The target is a DUF1450 domain-containing protein from Enterococcus, and the sequence used here may represent a single domain of it. Its binding site is formed by β-strands, one with an exposed edge, together with the adjoining loops and helices.

Target sequence: MKPLIEFCEQNLSRQGNILLEDEELKEKADFLITSCLSMCELCGQKLFVMVEGEVIIADTTAELLEKVKSAIREWDEF

The starting design is a 92-residue minibinder: SSRLRRLKEEAVRAIRARDYDAFYEKSMEFIEEARESEDLEEAARLVEELLEAFEREMFGGRSAKYVTEEERLAVEASRELARLLREIRRRQ

In silico complex, binder last:
């Protein structure tokens, strides 16, 4: 089972395409994009995604990408 | 348990029919039953199979999907199922 990465559409617009276009993530995970994840306070201040229900937060898209890759690789070790 | 397997099969049929309300309902019933199960290995396997069916029907081999209003309940149910699987694995 591939892990699920969920994006808030509004927050994703601040991130750009880097996570969606990353070849490792595209191979190892599925992406869901939703209009709102009910995290409006966080959405305005930080970049975030959810990986298997856990919120991953970063100040930049590059930082976010590295944190998400780390989480996905840890998931794969099983 | 035969009840657990029946609930899983019903949820799979619901998602295949794009009946997202039924998928949610059957998935919640499955979760409640699985938490009472003494056979954690079977429960984990059935959760994995159910999540695999969800992924196949919702993504169809694609890596990204925009979630429609009708699909929100199915996504919510899939998140609860994923939480259950992690809970079961921690207890094994």
């Amino acid at each position: 089972m591939k892990p699920l990465i969920e994006f808030c559409e509004q927050n994703l617009s601040r991130q750009g395409n880097i996570l969606l276009e990353d070849e490792e993530l595209k191979e190892k995970a599925d992406f869901l994009i939703t209009s709102c994840l009910s995290m409006c306070e966080l959405c305005g201040q930080k970049l975030f995604v959810m990986v298997e229900g856990e919120v991953i937060i970063a100040d930049t898209t590059a930082e976010l990408l590295e944190k998400v890759k780390s989480a996905i690789r840890e998931w794969d070790e099983f | 348990s035969s009840r657990l397997r029946r609930l899983k099969e019903e949820a799979v049929r619901a998602i295949r029919a794009r009946d997202y309300d039924a998928f949610y309902e059957k998935s919640m019933e499955f979760i409640e039953e699985a938490r009472e199960s003494e056979d954690l290995e079977e429960a984990a396997r059935l959760v994995e199979e159910l999540l695999e069916a969800f992924e196949r029907e919702m993504f169809g081999g694609r890596s990204a999907k925009y979630v429609t209003e009708e699909e929100r309940l199915a996504v919510e149910a899939s998140r609860e199922l994923a939480r259950l699987l992690r809970e079961i694995r921690r207890r094994q």

All structures and binding effects described here are computed rather than measured. Each mutant is made from, and compared with, the best design so far, called the reference. In the starting complex, binder residues 63–67, a short strand and its flanking loops, form backbone hydrogen bonds with target F31 and I33. Binder helices 3 and 4 place side chains against target L32.

The F59T/R86E mutant shows reduced predicted binding. In the reference, F59 on helix 3 rests against target D30 and L32, while R86 on helix 4 only grazes target W75. The mutant cannot be placed reliably on the target. Threonine may be too small and polar to replace the ring, but its effect cannot be separated from the charge reversal at position 86.

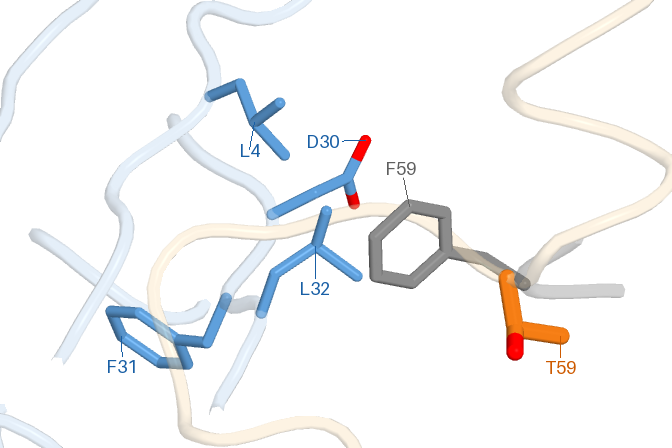
F59T laid onto the reference pose, with the old side chain in gray, the new one in orange and target L4, D30, F31 and L32 in blue. The close-ups each come from a single predicted structure, whose polar contacts are dashed; the text follows the consensus of the predictions, so the two can differ.

The complex bearing S63T/K65T/R79A is likely looser than the reference. Binder S63 and K65 pair with the target strand through their backbones, and K65 also lies against target L32; R79 on helix 4 has no steady partner. Threonine could in principle keep the backbone bonds, but the mutant's pose is uncertain and the contacts do not explain the loss.

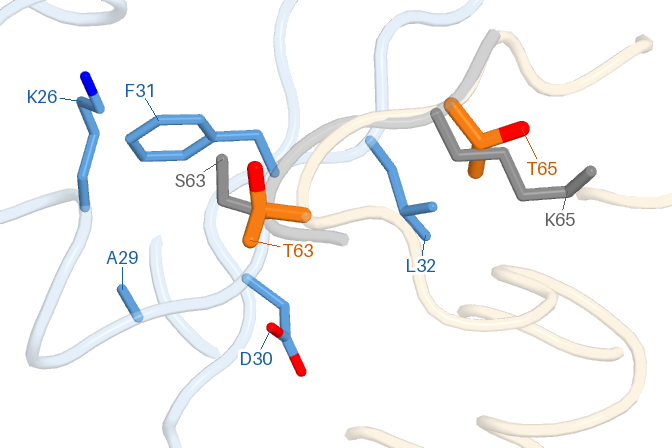
S63T and K65T beside target K26, A29, D30, F31 and L32.

F59N alone is predicted to make binding weaker. A small polar amide replaces the ring that covers target D30 and L32, and no dependable pose results. This single mutation shows that position 59 matters, plausibly because it needs a side chain with enough hydrocarbon to cover the strand's surface.

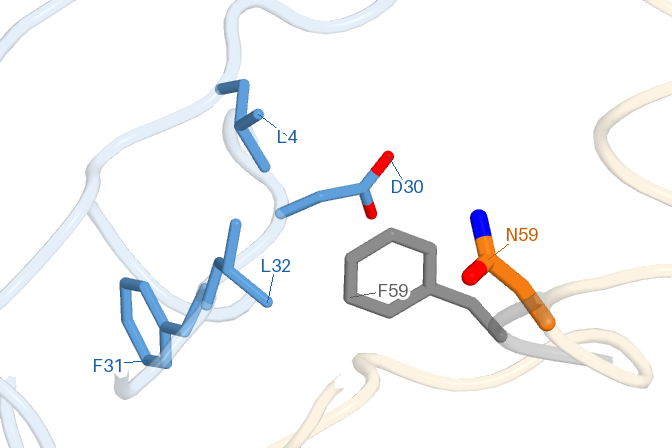
F59N with target L4, D30, F31 and L32.

E55V/V67F weakens modelled binding. Binder E55, on helix 3, sits near the like charge of target D30, while loop residue V67 touches target L32 and hydrogen-bonds to the I33 backbone. Removing the acid should ease repulsion, so the bulk of F67 is a reasonable suspect, although neither mutation is isolated and the new arrangement is unresolved.

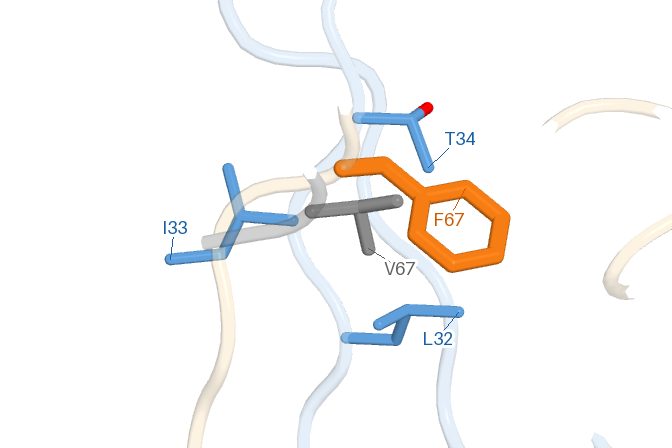
V67F next to target L32, I33 and T34.

The F59Y/V75R mutant is expected to bind less well. Binder F59 and V75, the latter on helix 4, both meet target L32. The mutations bring a hydroxyl and a long, charged side chain to this nonpolar patch. Either could disturb it, and there is no trustworthy pose to distinguish them.

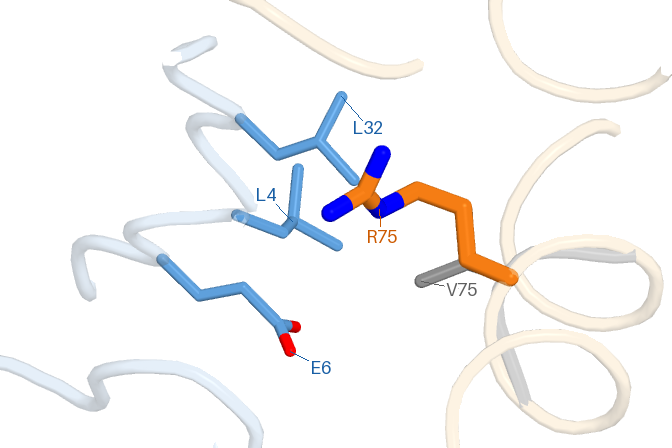
V75R superimposed on the reference pose, near target L4, E6 and L32.

With E55K/F59N/V75R, the complex is again likely looser. Lysine removes the like-charge pairing with target D30, but the binder also gives up the nonpolar F59 and V75 around target L32, and its placement becomes uncertain. Since F59N is unfavorable by itself, this result says little about E55K.

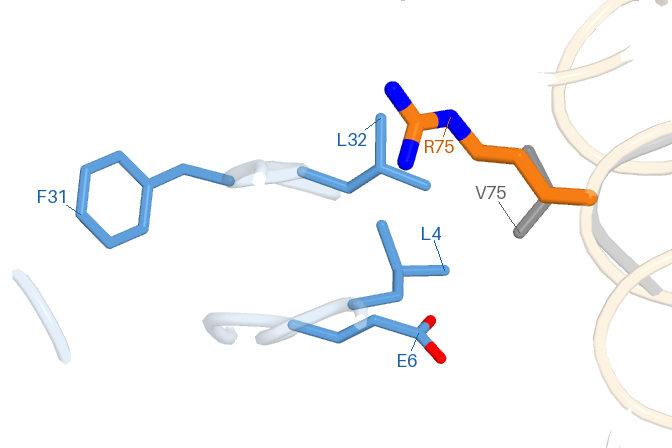
V75R from the triple mutant, laid onto the reference pose with target L4, E6, F31 and L32.

K65R/V67I makes little difference to predicted binding. Both binder positions hydrogen-bond to the target strand and touch target L32, and both mutations conserve the chemistry of the side chain. That may explain the tolerance, though the pose is too uncertain to confirm that the contacts survive. The starting design remains the reference.

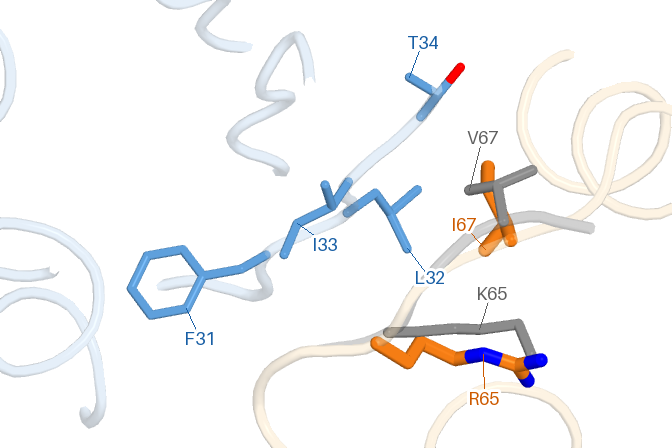
K65R and V67I along target F31, L32, I33 and T34.

M58I/F59L/A82G greatly strengthens predicted binding and becomes the reference. Binder L59 keeps the contact with target D30 but not that with L32, which I58 now brushes. G82 on helix 4 lightly touches target E52 and W75; neither M58 nor A82 has a steady contact beforehand. Elsewhere, binder E52 reaches target M1 and binder F54 and E55 reach target L4, while binder K65 leaves target L32. Less bulk may let the helices settle closer, but no single mutation can be credited.

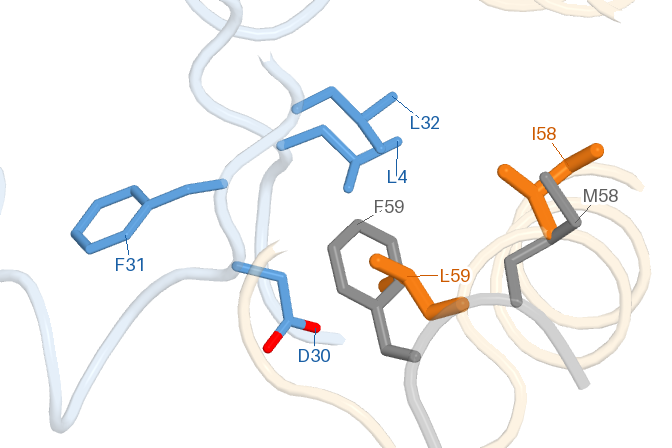
M58I and F59L facing target L4, D30, F31 and L32.

The S63K mutant shows essentially unchanged computed binding and is not kept. Like serine, the lysine in this loop bonds to the backbone of target F31. It adds a salt bridge to target D30, hydrogen bonds to the target K26 and A29 backbones, and packing against K26 and F31. The nearby positive charge of target K2, or the cost of ordering a flexible side chain, may cancel these gains.

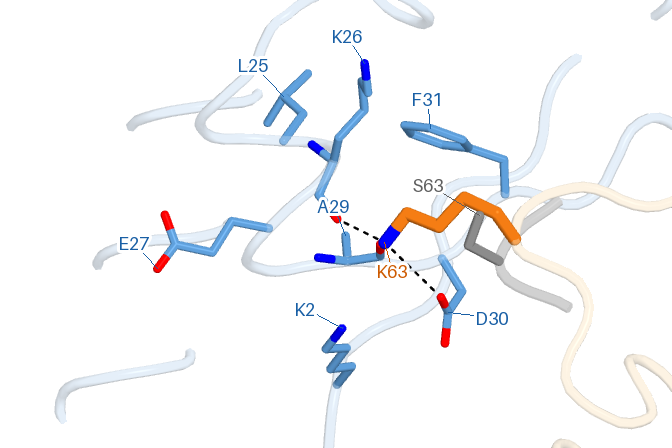
S63K among target K2, K26, A29, D30 and F31.

The V75D complex is likely far looser than the reference. Binder V75 lies against target L32, whereas the aspartate mutant has no well-defined pose. Burying a carboxylate against leucine strips it of water without supplying a partner. A need for a nonpolar residue here would also fit the mutants containing V75R.

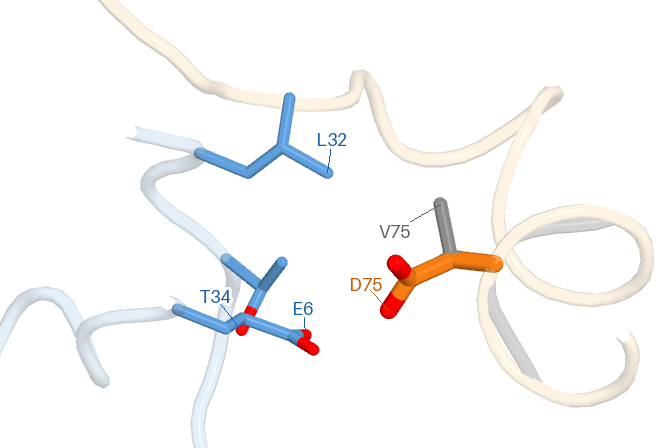
V75D placed on the reference pose, with target E6, L32 and T34.

A64I/E87A is predicted to make binding stronger, and both mutations are carried forward. On the binder strand, A64 reaches only target F31, whereas I64 spans target L20, F31 and I33. Position 87 on helix 4 has no steady contact in either form. Binder K65 regains target L32 and binder R86 settles on target W75, while binder Y66 loses target E9. Fuller hydrophobic packing by I64 is the likelier cause, although it is not tested alone.

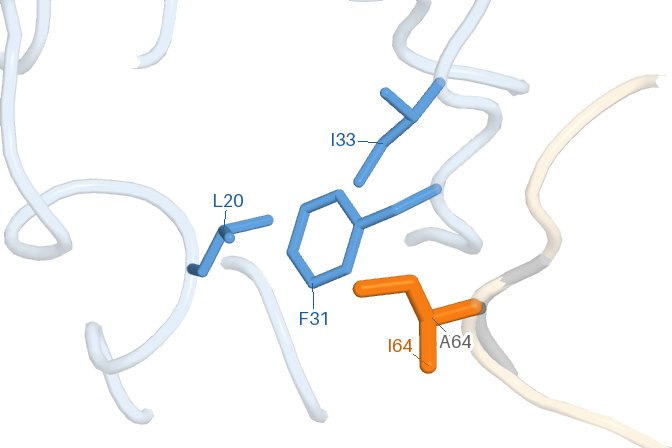
A64I with target L20, F31 and I33.

L59E/V67I/R83T sharply weakens modelled binding. In the current reference, binder L59 touches target D30 and L32, binder V67 touches target L32 and T34, and R83 on helix 4 hydrogen-bonds to the backbone of target G53. The mutant cannot be positioned with confidence. Glutamate beside D30 should be repelled, and threonine is probably too short to reach G53. V67I is less suspect, having appeared in a mutant with little effect.

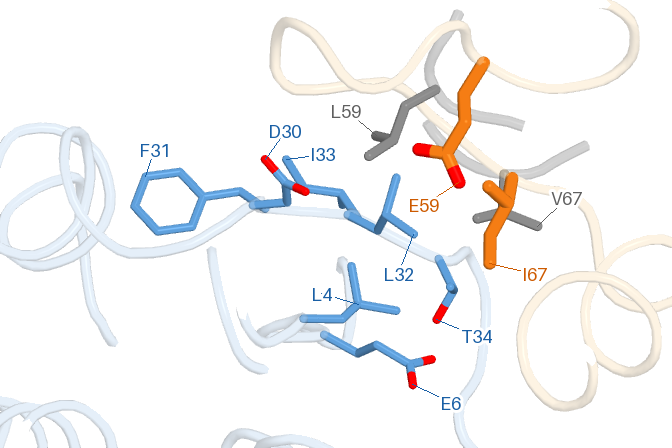
L59E and V67I near target L4, D30, L32, I33 and T34.

The E55D/R89M mutant shows lower predicted affinity. Binder E55 lies against target M1 and L4, despite the nearby target acids D30 and E52. The shorter aspartate loses that packing yet stays near D30. On helix 4, M89 keeps the arginine's contact with target F78 but loses target W75, as does binder R86. Lost packing at either site could account for the decline.

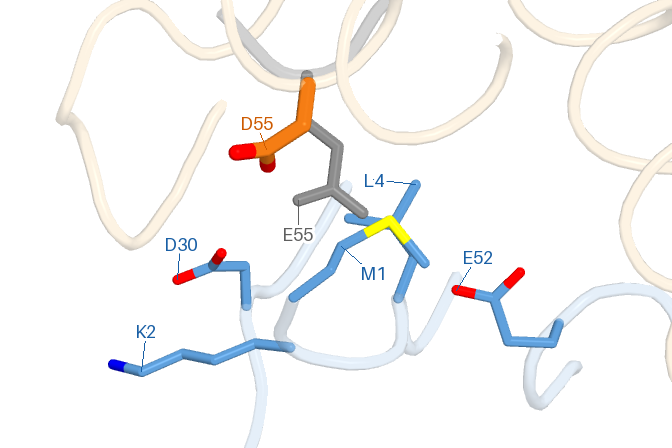
E55D beside target M1, K2, L4, D30 and E52.

The complex bearing E55K is likely tighter, and this mutant becomes the reference. Lysine preserves the packing against target M1 and L4, replaces like-charge proximity with a salt bridge to target E52, and hydrogen-bonds to the backbone of target K2. Binder R86 also gains target F78. A long, positive side chain appears to suit this partly nonpolar, partly acidic spot, a benefit that F59N/V75R may have masked earlier.

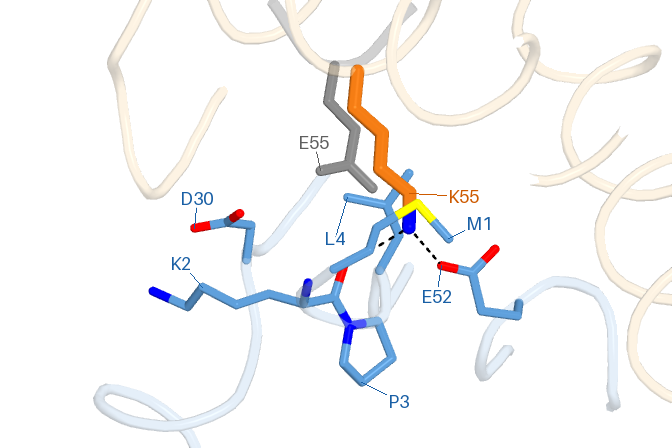
E55K beside target M1, K2, P3, L4, D30 and E52.

V12A/E38R/R62S makes no appreciable difference to computed binding and is not retained. Binder positions 12, in helix 1, and 38, in a loop, have no steady target contact before or after. Loop position 62 only skims target D30 as either arginine or serine. All appear peripheral to the interface.

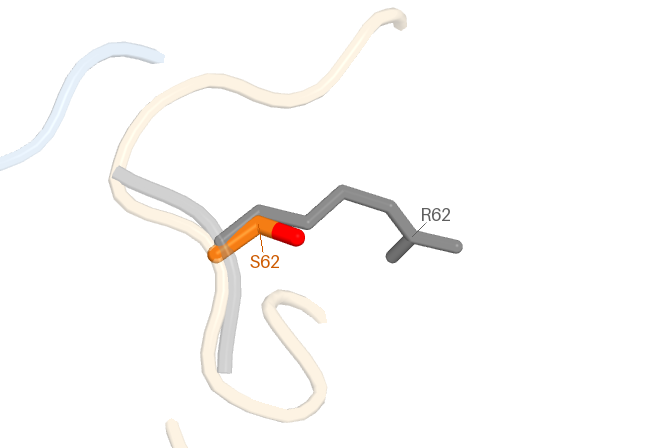
R62S, with no target residue close enough to be drawn.

R79M/R86K is expected to weaken binding. Binder M79 still meets target M50 and G53 but cannot form the arginine's salt bridge to target E6. Binder K86 keeps the bridge to target E54 and the contact with F78, and adds a bridge to target E74, yet loses target W75 and the hydrogen bond to the target E52 backbone. Arginine's combination of charge, hydrogen bonding and a flat packing face probably matters at one or both positions.

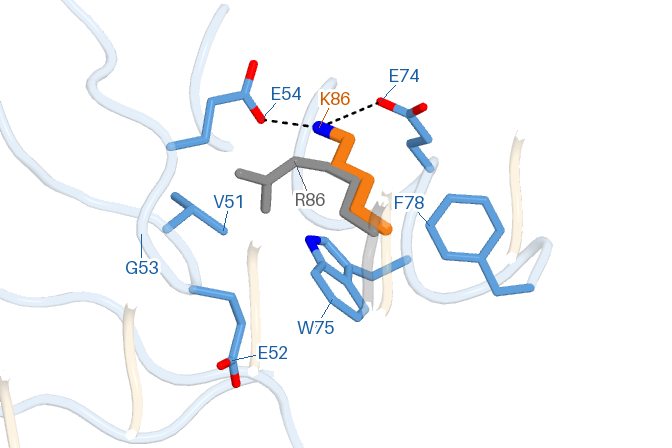
R86K among target E52, G53, E54, E74, W75 and F78.

The F54V/L59R/K65A mutant shows about the same predicted binding, so the reference stands. Binder V54 and R59 both lose target L4, but R59 stays against target D30 and forms a salt bridge with it. Binder A65 loses target L32 while keeping its backbone hydrogen bonds. Binder E48, I58 and R83 gain contacts with target M1, L32 and E52, respectively, and binder K55 loses target M1. The gains and losses seem to balance.

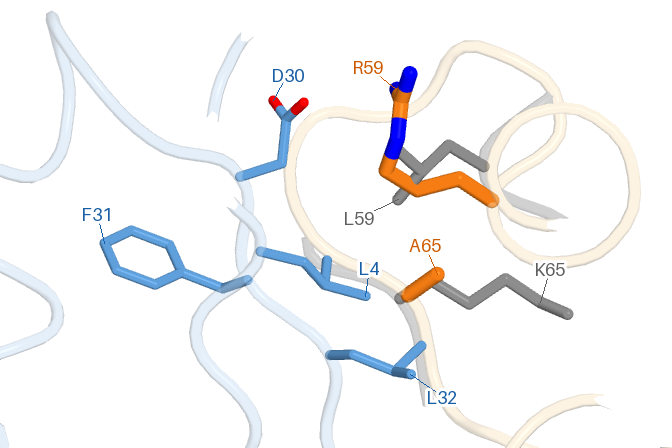
L59R and K65A with target L4, D30, F31 and L32.

The best design overall carries E55K/M58I/F59L/A64I/A82G/E87A. It is predicted to bind far better than the starting design, and its interface is modelled with confidence.

Final sequence: SSRLRRLKEEAVRAIRARDYDAFYEKSMEFIEEARESEDLEEAARLVEELLEAFKREILGGRSIKYVTEEERLAVEASRELGRLLRAIRRRQ

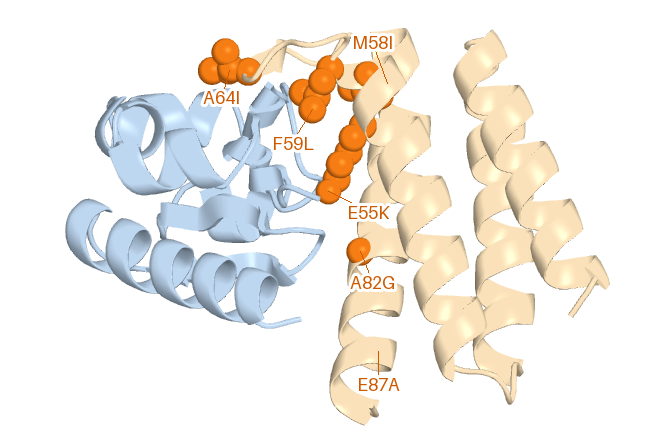
The whole final complex, with the target in pale blue, the binder in pale orange and the side chains that differ from the start as orange spheres.

Against this target, the predictions favor a binder that pairs its backbone with target F31 and I33, here through positions 63, 65 and 67, and surrounds that pairing with nonpolar contacts. The side chains at binder positions 63 and 65 have some latitude. Position 64 appears to benefit from a larger aliphatic residue reaching target L20, F31 and I33, and valines at binder positions 67 and 75 suit target L32. On helix 3, the favored set is isoleucine at 58 and leucine at 59, together with glycine at 82 on helix 4, although arginine at 59 is tolerated in one combination.

Around this core, the predictions favor long, positive side chains that both pack and meet the target's acids: binder K55 with target E52, binder R79 with target E6, and binder R86 with target E54, W75 and F78. They disfavor a charge at binder position 75, most clearly aspartate, as well as a short polar residue at 59 and an acid at 55. On the weaker evidence of combined mutations, an acid at 59, an aromatic ring at 67 and replacement of the target-facing arginines of helix 4 are also best avoided.